Q: What is the target, and where does the antibody sit on it?

A: It is an excisionase family DNA-binding protein from Micromonospora, possibly just one domain of it. The site spans its N-terminal loop, the acidic helix that follows, and a second helix further along the chain. Everything said here about structures and binding comes from computed predictions, not measurements.

Q: The target sequence is: MSEKWLTIDDLAELLNVKRTWVRDKVTARVLPHRRVGGVRFTPKDVAAIEEMFFEPAITDTPSRAAARTRQAAA

The starting antibody Fv, numbered sequentially along each chain, is: VH: QVQLQESGGGLVQPRGSLKLSCAASGFTFSDRSMNWVRQAPGKGLEWVARIDSKSDNYATYYADSVRDRFTISRDDSQSMLYLQMNNLKTEDTGIYYCVRQLDPNIMLYWGQGTTLTVSS VL: DIQLTQSPSSLAVSAGEKVTMNCKSSQNLYDSFNGVDSLAWYRQKPGQSPKLLIYWATFRLSGVPDRFTGSGSGTDFTLTISSVQAEDLAVYYCKQSGSLTTFGGGTKLEIK

How do they meet?

A: Heavy-chain Arg32 and Arg100 form salt bridges with the target's Asp10 and Glu13. The light chain covers a more hydrophobic surface, including the target's Trp5, Leu14, Leu15, Pro43 and Val46. This design is the template until a mutant scores above it and takes over.

Q: What does light-chain R60H do?

A: Arg60, in CDR-L2, has no steady contact with the target, and the edit is predicted to be harmless, with no gain either. Histidine only grazes the target's Glu50, probably too peripheral a contact to matter.

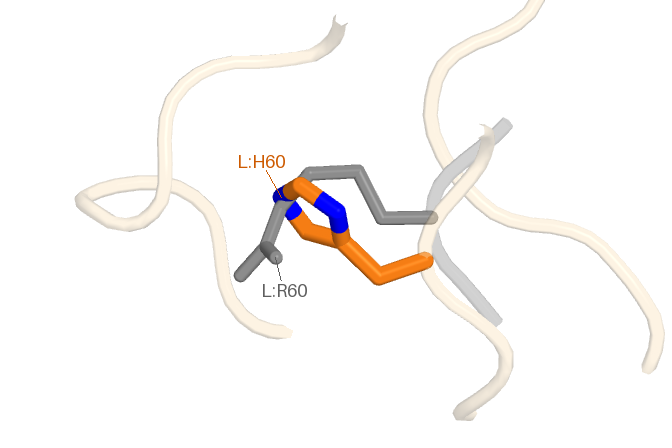
Light-chain R60H, with no target residue near enough to draw; close-ups show the old side chain gray, the new one orange and target residues blue. The close-ups each come from a single predicted structure, whose polar contacts are dashed; only those that persist from model to model count as bonds in the text.

Q: And heavy-chain R32E with heavy-chain D56E?

A: Arg32 pairs with the target's Asp10, while Asp56 holds no lasting contact. Computed binding goes down sharply, and the complex cannot be placed reliably. A glutamate facing the target's Asp9, Asp10 and Glu13 would plausibly be repelled, though the two edits are not separated.

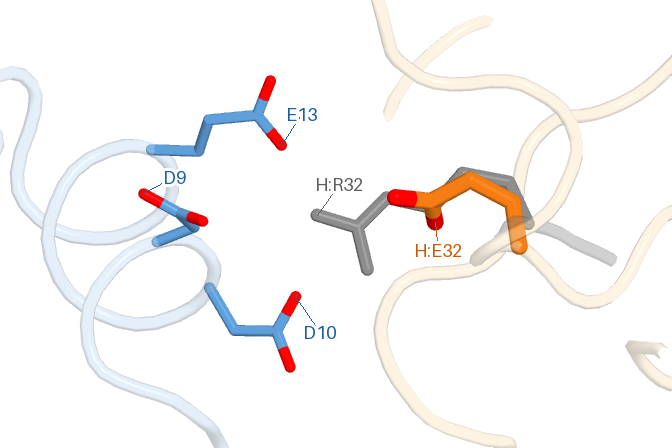
Heavy-chain R32E beside the target's Asp9, Asp10 and Glu13.

Q: What about heavy-chain R50I with light-chain S62V?

A: Arg50 hydrogen-bonds to the target's Ser2. Ser62 rests on the target's Leu15 and hydrogen-bonds to its backbone. The mutant scores level with the template, which stays. Ile50 now lies against the target's Met1 and Val62 against its Leu15, so nonpolar contact may offset the lost bonds.

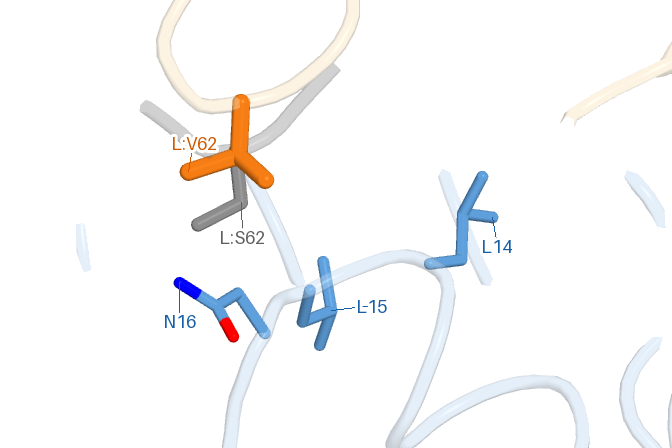
Light-chain S62V with the target's Leu14, Leu15 and Asn16.

Q: Suppose heavy-chain R50H comes with light-chain Y55K?

A: Besides Arg50's bond to the target's Ser2, this involves Tyr55, a framework residue that leans on the target's Leu14 and hydrogen-bonds to its Glu50. The pair is predicted to be very harmful, leaving no dependable pose. Since heavy-chain position 50 accepts isoleucine, suspicion falls on light-chain Lys55, which lacks a ring to cover the leucine.

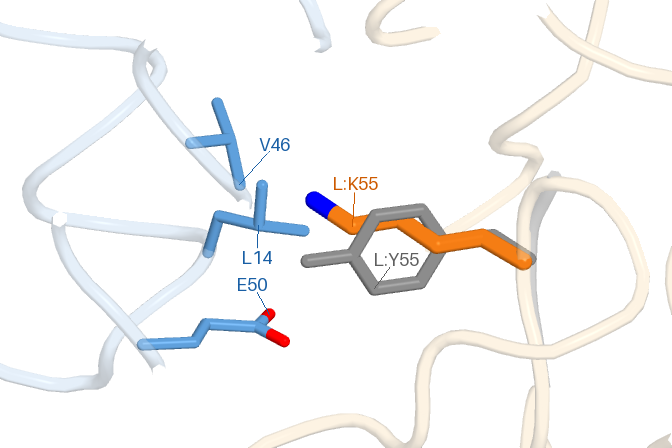
Light-chain Y55K, laid onto the earlier design's pose, with the target's Leu14, Val46 and Glu50.

Q: How do heavy-chain P104T and Y109F fare?

A: Both sit in CDR-H3, where Pro104 just brushes the target's Ser2 and Tyr109 its Glu13. Computed binding goes up, and this mutant becomes the template. The pose shifts, bringing Thr104 against the target's Trp5 and Leu6, and Phe109 against its Glu13. Removing proline may let the loop settle closer, though either edit could be responsible. Heavy-chain Asp103 also ends up near the target's Asp10, a pairing of like charges.

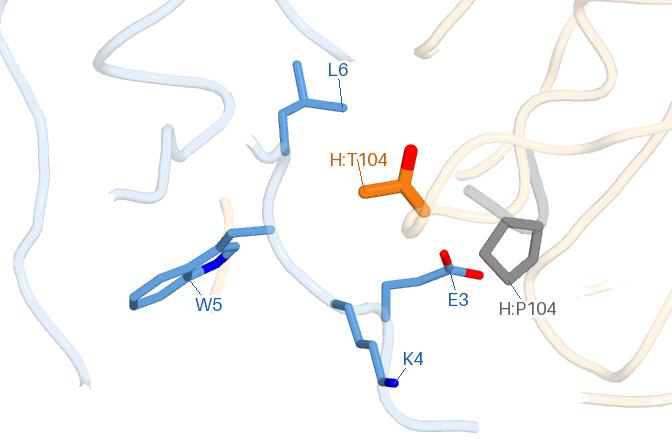
Heavy-chain P104T, the old binder laid onto the new pose, with the target's Glu3, Lys4, Trp5 and Leu6.

Q: What follows from heavy-chain D103H with light-chain G35E?

A: Asp103 touches the target's Lys4 and Thr7, forms a salt bridge with its Arg40, and makes a backbone hydrogen bond to its Asp10 despite their matching charge. Gly35 has no regular partner. The mutant scores above the template and replaces it. In another shifted pose, His103 hydrogen-bonds to the target's Glu3 and meets its Leu6, while Glu35 pairs with its Lys44. Relief of repulsion or the new salt bridge could explain the gain.

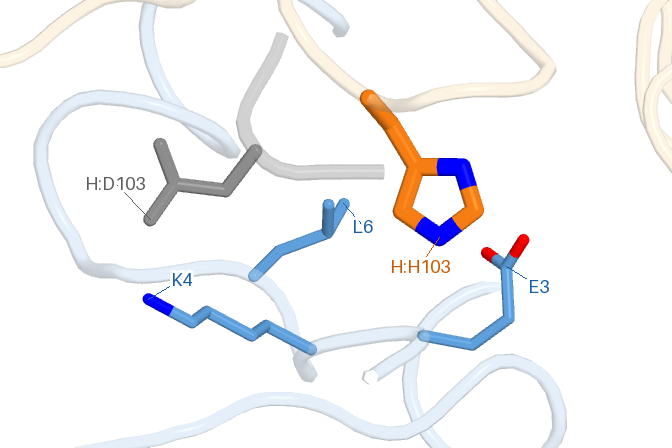
Heavy-chain D103H, the old binder laid onto the new pose, with the target's Glu3, Lys4 and Leu6.

Q: What happens with light-chain E35Y?

A: Glu35 holds that bridge to the target's Lys44. Computed binding is about unchanged, and the template keeps glutamate. Tyrosine finds no steady contact, so the bridge seems dispensable, which points to heavy-chain His103 as the likelier source of the previous gain.

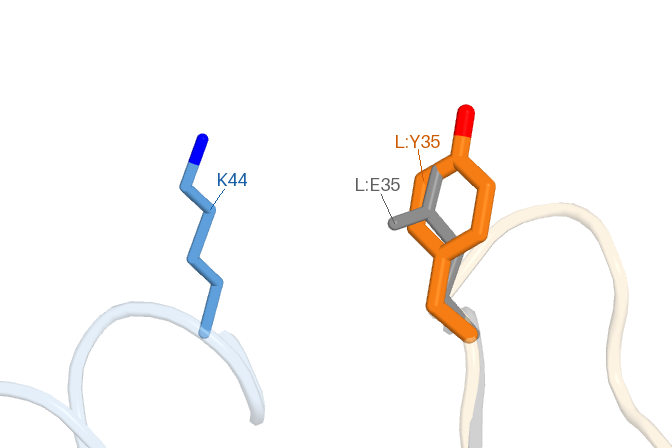
Light-chain E35Y near the target's Lys44.

Q: And heavy-chain L102N with light-chain S62G?

A: Leu102 lies against the target's Asp10 and Leu14, and Ser62 still holds its Leu15. These edits are predicted to be harmless but are not kept. Asn102 retains the Asp10 contact, and Gly62 bonds backbone to backbone with the target's Leu14. As the pose moves, heavy-chain His103 gains hydrogen bonds to the target's Asp10, perhaps compensating for lost packing.

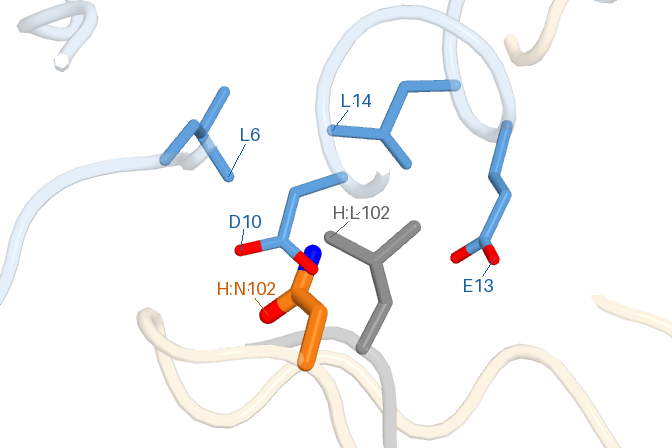
Heavy-chain L102N among the target's Leu6, Asp10, Glu13 and Leu14.

Q: How about heavy-chain F109K with light-chain R60G?

A: Phe109 rests on the target's Glu13, and Arg60 skims its Glu50. The mutant scores alongside the template, which stands. Lys109 hardly reaches Glu13 despite the opposite charge, and Gly60 remains marginal. The ring appears optional, hinting that heavy-chain Thr104 matters more in the earlier pair.

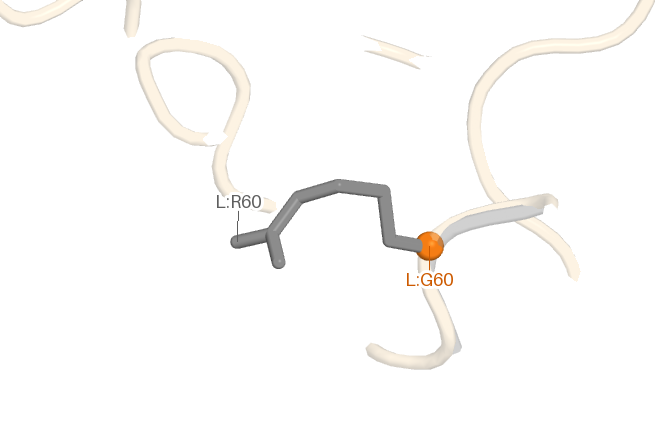
Light-chain R60G, with no target residue close enough to draw.

Q: What do heavy-chain D56W and light-chain D31Y do?

A: In this template Asp56 forms a salt bridge with the target's Lys4, and Asp31 lightly touches its Glu3. The mutant scores far below the template, with no trustworthy pose. Losing the bridge or crowding the target's N-terminal loop with large rings could be the cause, but neither edit is isolated.

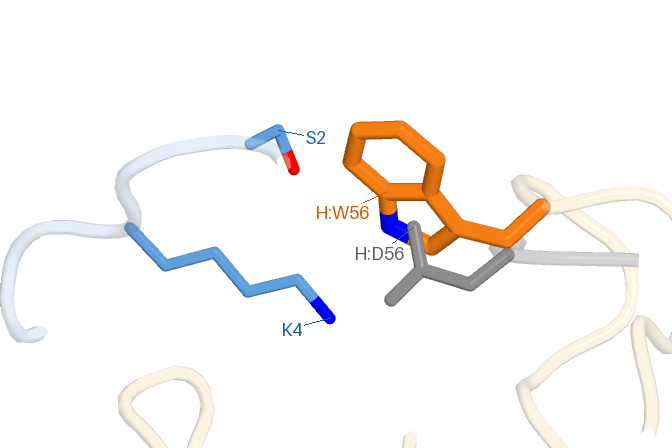
Heavy-chain D56W beside the target's Ser2 and Lys4.

Q: And light-chain R60N?

A: Arg60 is only just in reach of the target's Glu50. Computed binding holds steady, and so does the template. Asparagine is equally marginal, consistent with histidine and glycine here.

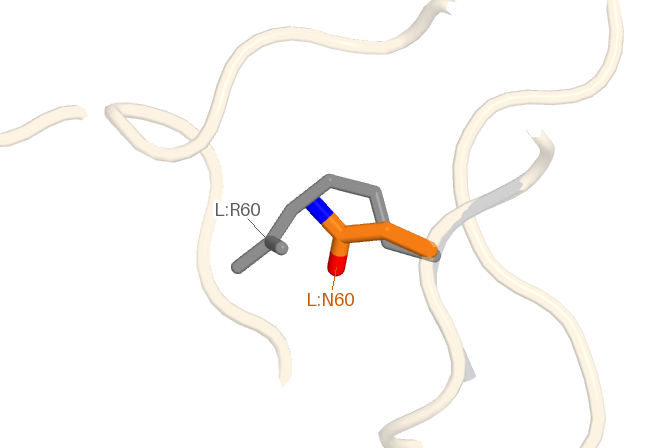
Light-chain R60N, with no target residue in drawing range.

Q: What about heavy-chain R32Y alone?

A: Arg32, in CDR-H1, now bridges to both Asp10 and Glu13 of the target. The edit is predicted to be helpful and enters the template. Tyrosine merely grazes the target's Asp9, Asp10 and Glu13, so its own contacts do not explain the gain. However, heavy-chain His103 now lies against the target's Thr7 and hydrogen-bonds to its Asp10. Removing arginine may free that aspartate for histidine, without adding the negative charge that glutamate would.

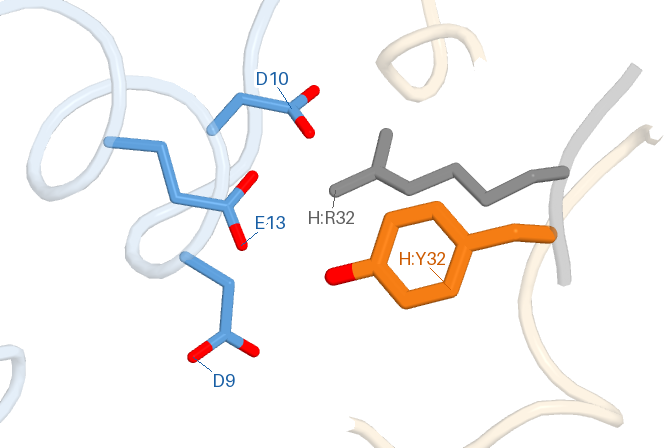
Heavy-chain R32Y facing the target's Asp9, Asp10 and Glu13.

Q: What comes of heavy-chain N105K with light-chain S62Y?

A: Asn105 makes a backbone hydrogen bond to the target's Glu3, and Ser62 bonds to its Leu15. Computed binding stays about the same, so neither edit is carried forward. Lys105 meets the target's Met1, and Tyr62 spreads over its Leu15 and Asn16. Again, packing seems to substitute for hydrogen bonds.

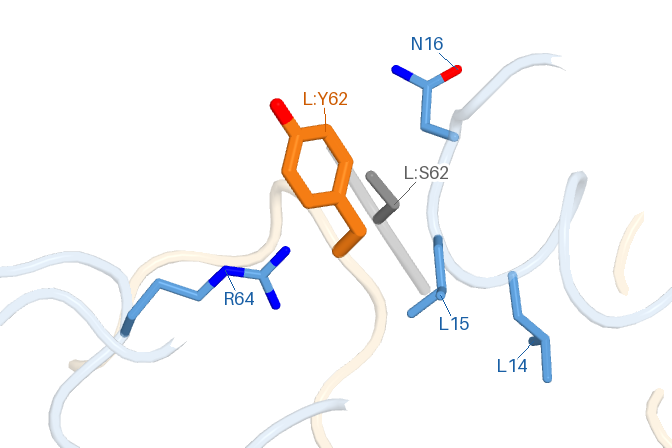
Light-chain S62Y with the target's Leu14, Leu15, Asn16 and Arg64.

Q: And heavy-chain H103T with light-chain F59N?

A: His103 hydrogen-bonds to the target's Thr7 and Asp10, while Phe59 covers its Val46 and Ala47. Computed binding goes down, and the template is retained. Thr103 bonds to the target's Glu3 instead, Asn59 turns to its Glu50, and heavy-chain Thr104 loses its hold on the target's Lys4, Trp5 and Leu6. The new polar contacts probably cannot repay the lost packing, though either edit may be to blame.

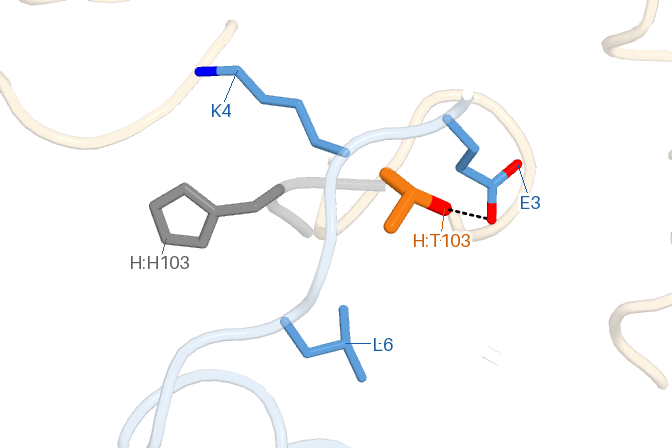
Heavy-chain H103T, the old binder laid onto the new pose, with the target's Glu3, Lys4 and Leu6.

Q: What about light-chain F59I and S62L?

A: Phe59 sits on the target's Val46 and Ala47, and Ser62 on its Leu15. This mutant scores below the template. Leu62 keeps the Leu15 contact, but Ile59 lies against the target's Glu50 instead, and light-chain Tyr55 loses its bond to that glutamate. Because light-chain position 62 tolerates several other residues, losing the phenylalanine ring is the likelier cause.

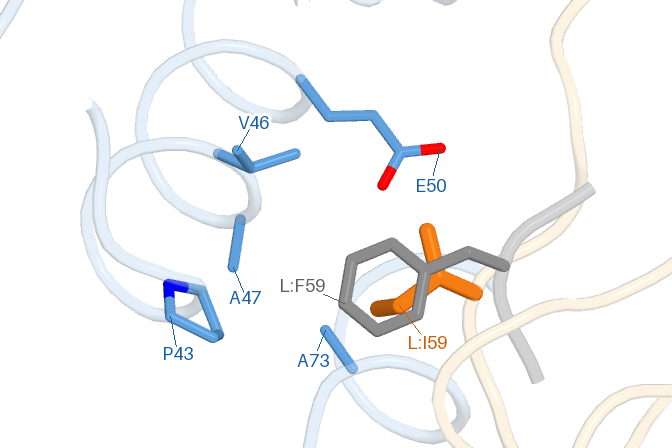
Light-chain F59I with the target's Pro43, Val46, Ala47 and Glu50.

Q: Which design is best overall?

A: The one carrying heavy-chain R32Y, D103H, P104T and Y109F with light-chain G35E. It scores far above the start, and its predicted interface is moderately confident.

Its sequence is: VH: QVQLQESGGGLVQPRGSLKLSCAASGFTFSDYSMNWVRQAPGKGLEWVARIDSKSDNYATYYADSVRDRFTISRDDSQSMLYLQMNNLKTEDTGIYYCVRQLHTNIMLFWGQGTTLTVSS VL: DIQLTQSPSSLAVSAGEKVTMNCKSSQNLYDSFNEVDSLAWYRQKPGQSPKLLIYWATFRLSGVPDRFTGSGSGTDFTLTISSVQAEDLAVYYCKQSGSLTTFGGGTKLEIK

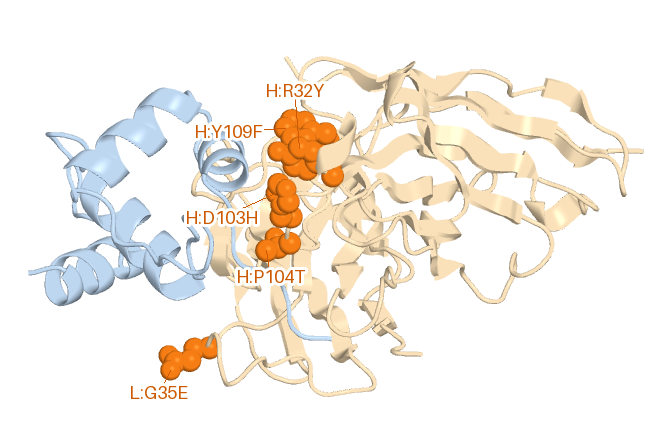
The whole final complex, target pale blue and binder pale orange, with side chains that differ from the start as orange spheres.

Q: So what does this target want from a binder?

A: On the heavy chain, the predictions favor an uncharged tyrosine over arginine at 32, a hydrogen-bonding histidine at 103 beside the target's Thr7 and Asp10, and threonine at 104 against its N-terminal loop. Heavy-chain Arg100 and Asp56 supply salt bridges to the target's Glu13 and Lys4, though their individual worth is untested.

On the light chain, they favor aromatic rings: Tyr55 over the target's Leu14 and Phe59 over its Val46 and Ala47. Light-chain Phe33 and Trp56 add packing but are never varied, while light-chain positions 35, 60 and 62 look permissive.

Mostly on the evidence of paired edits, they argue against acidic side chains facing the target's Asp10, against removing the rings at light-chain 55 or 59, and against placing bulky aromatics at heavy-chain 56 and light-chain 31 together.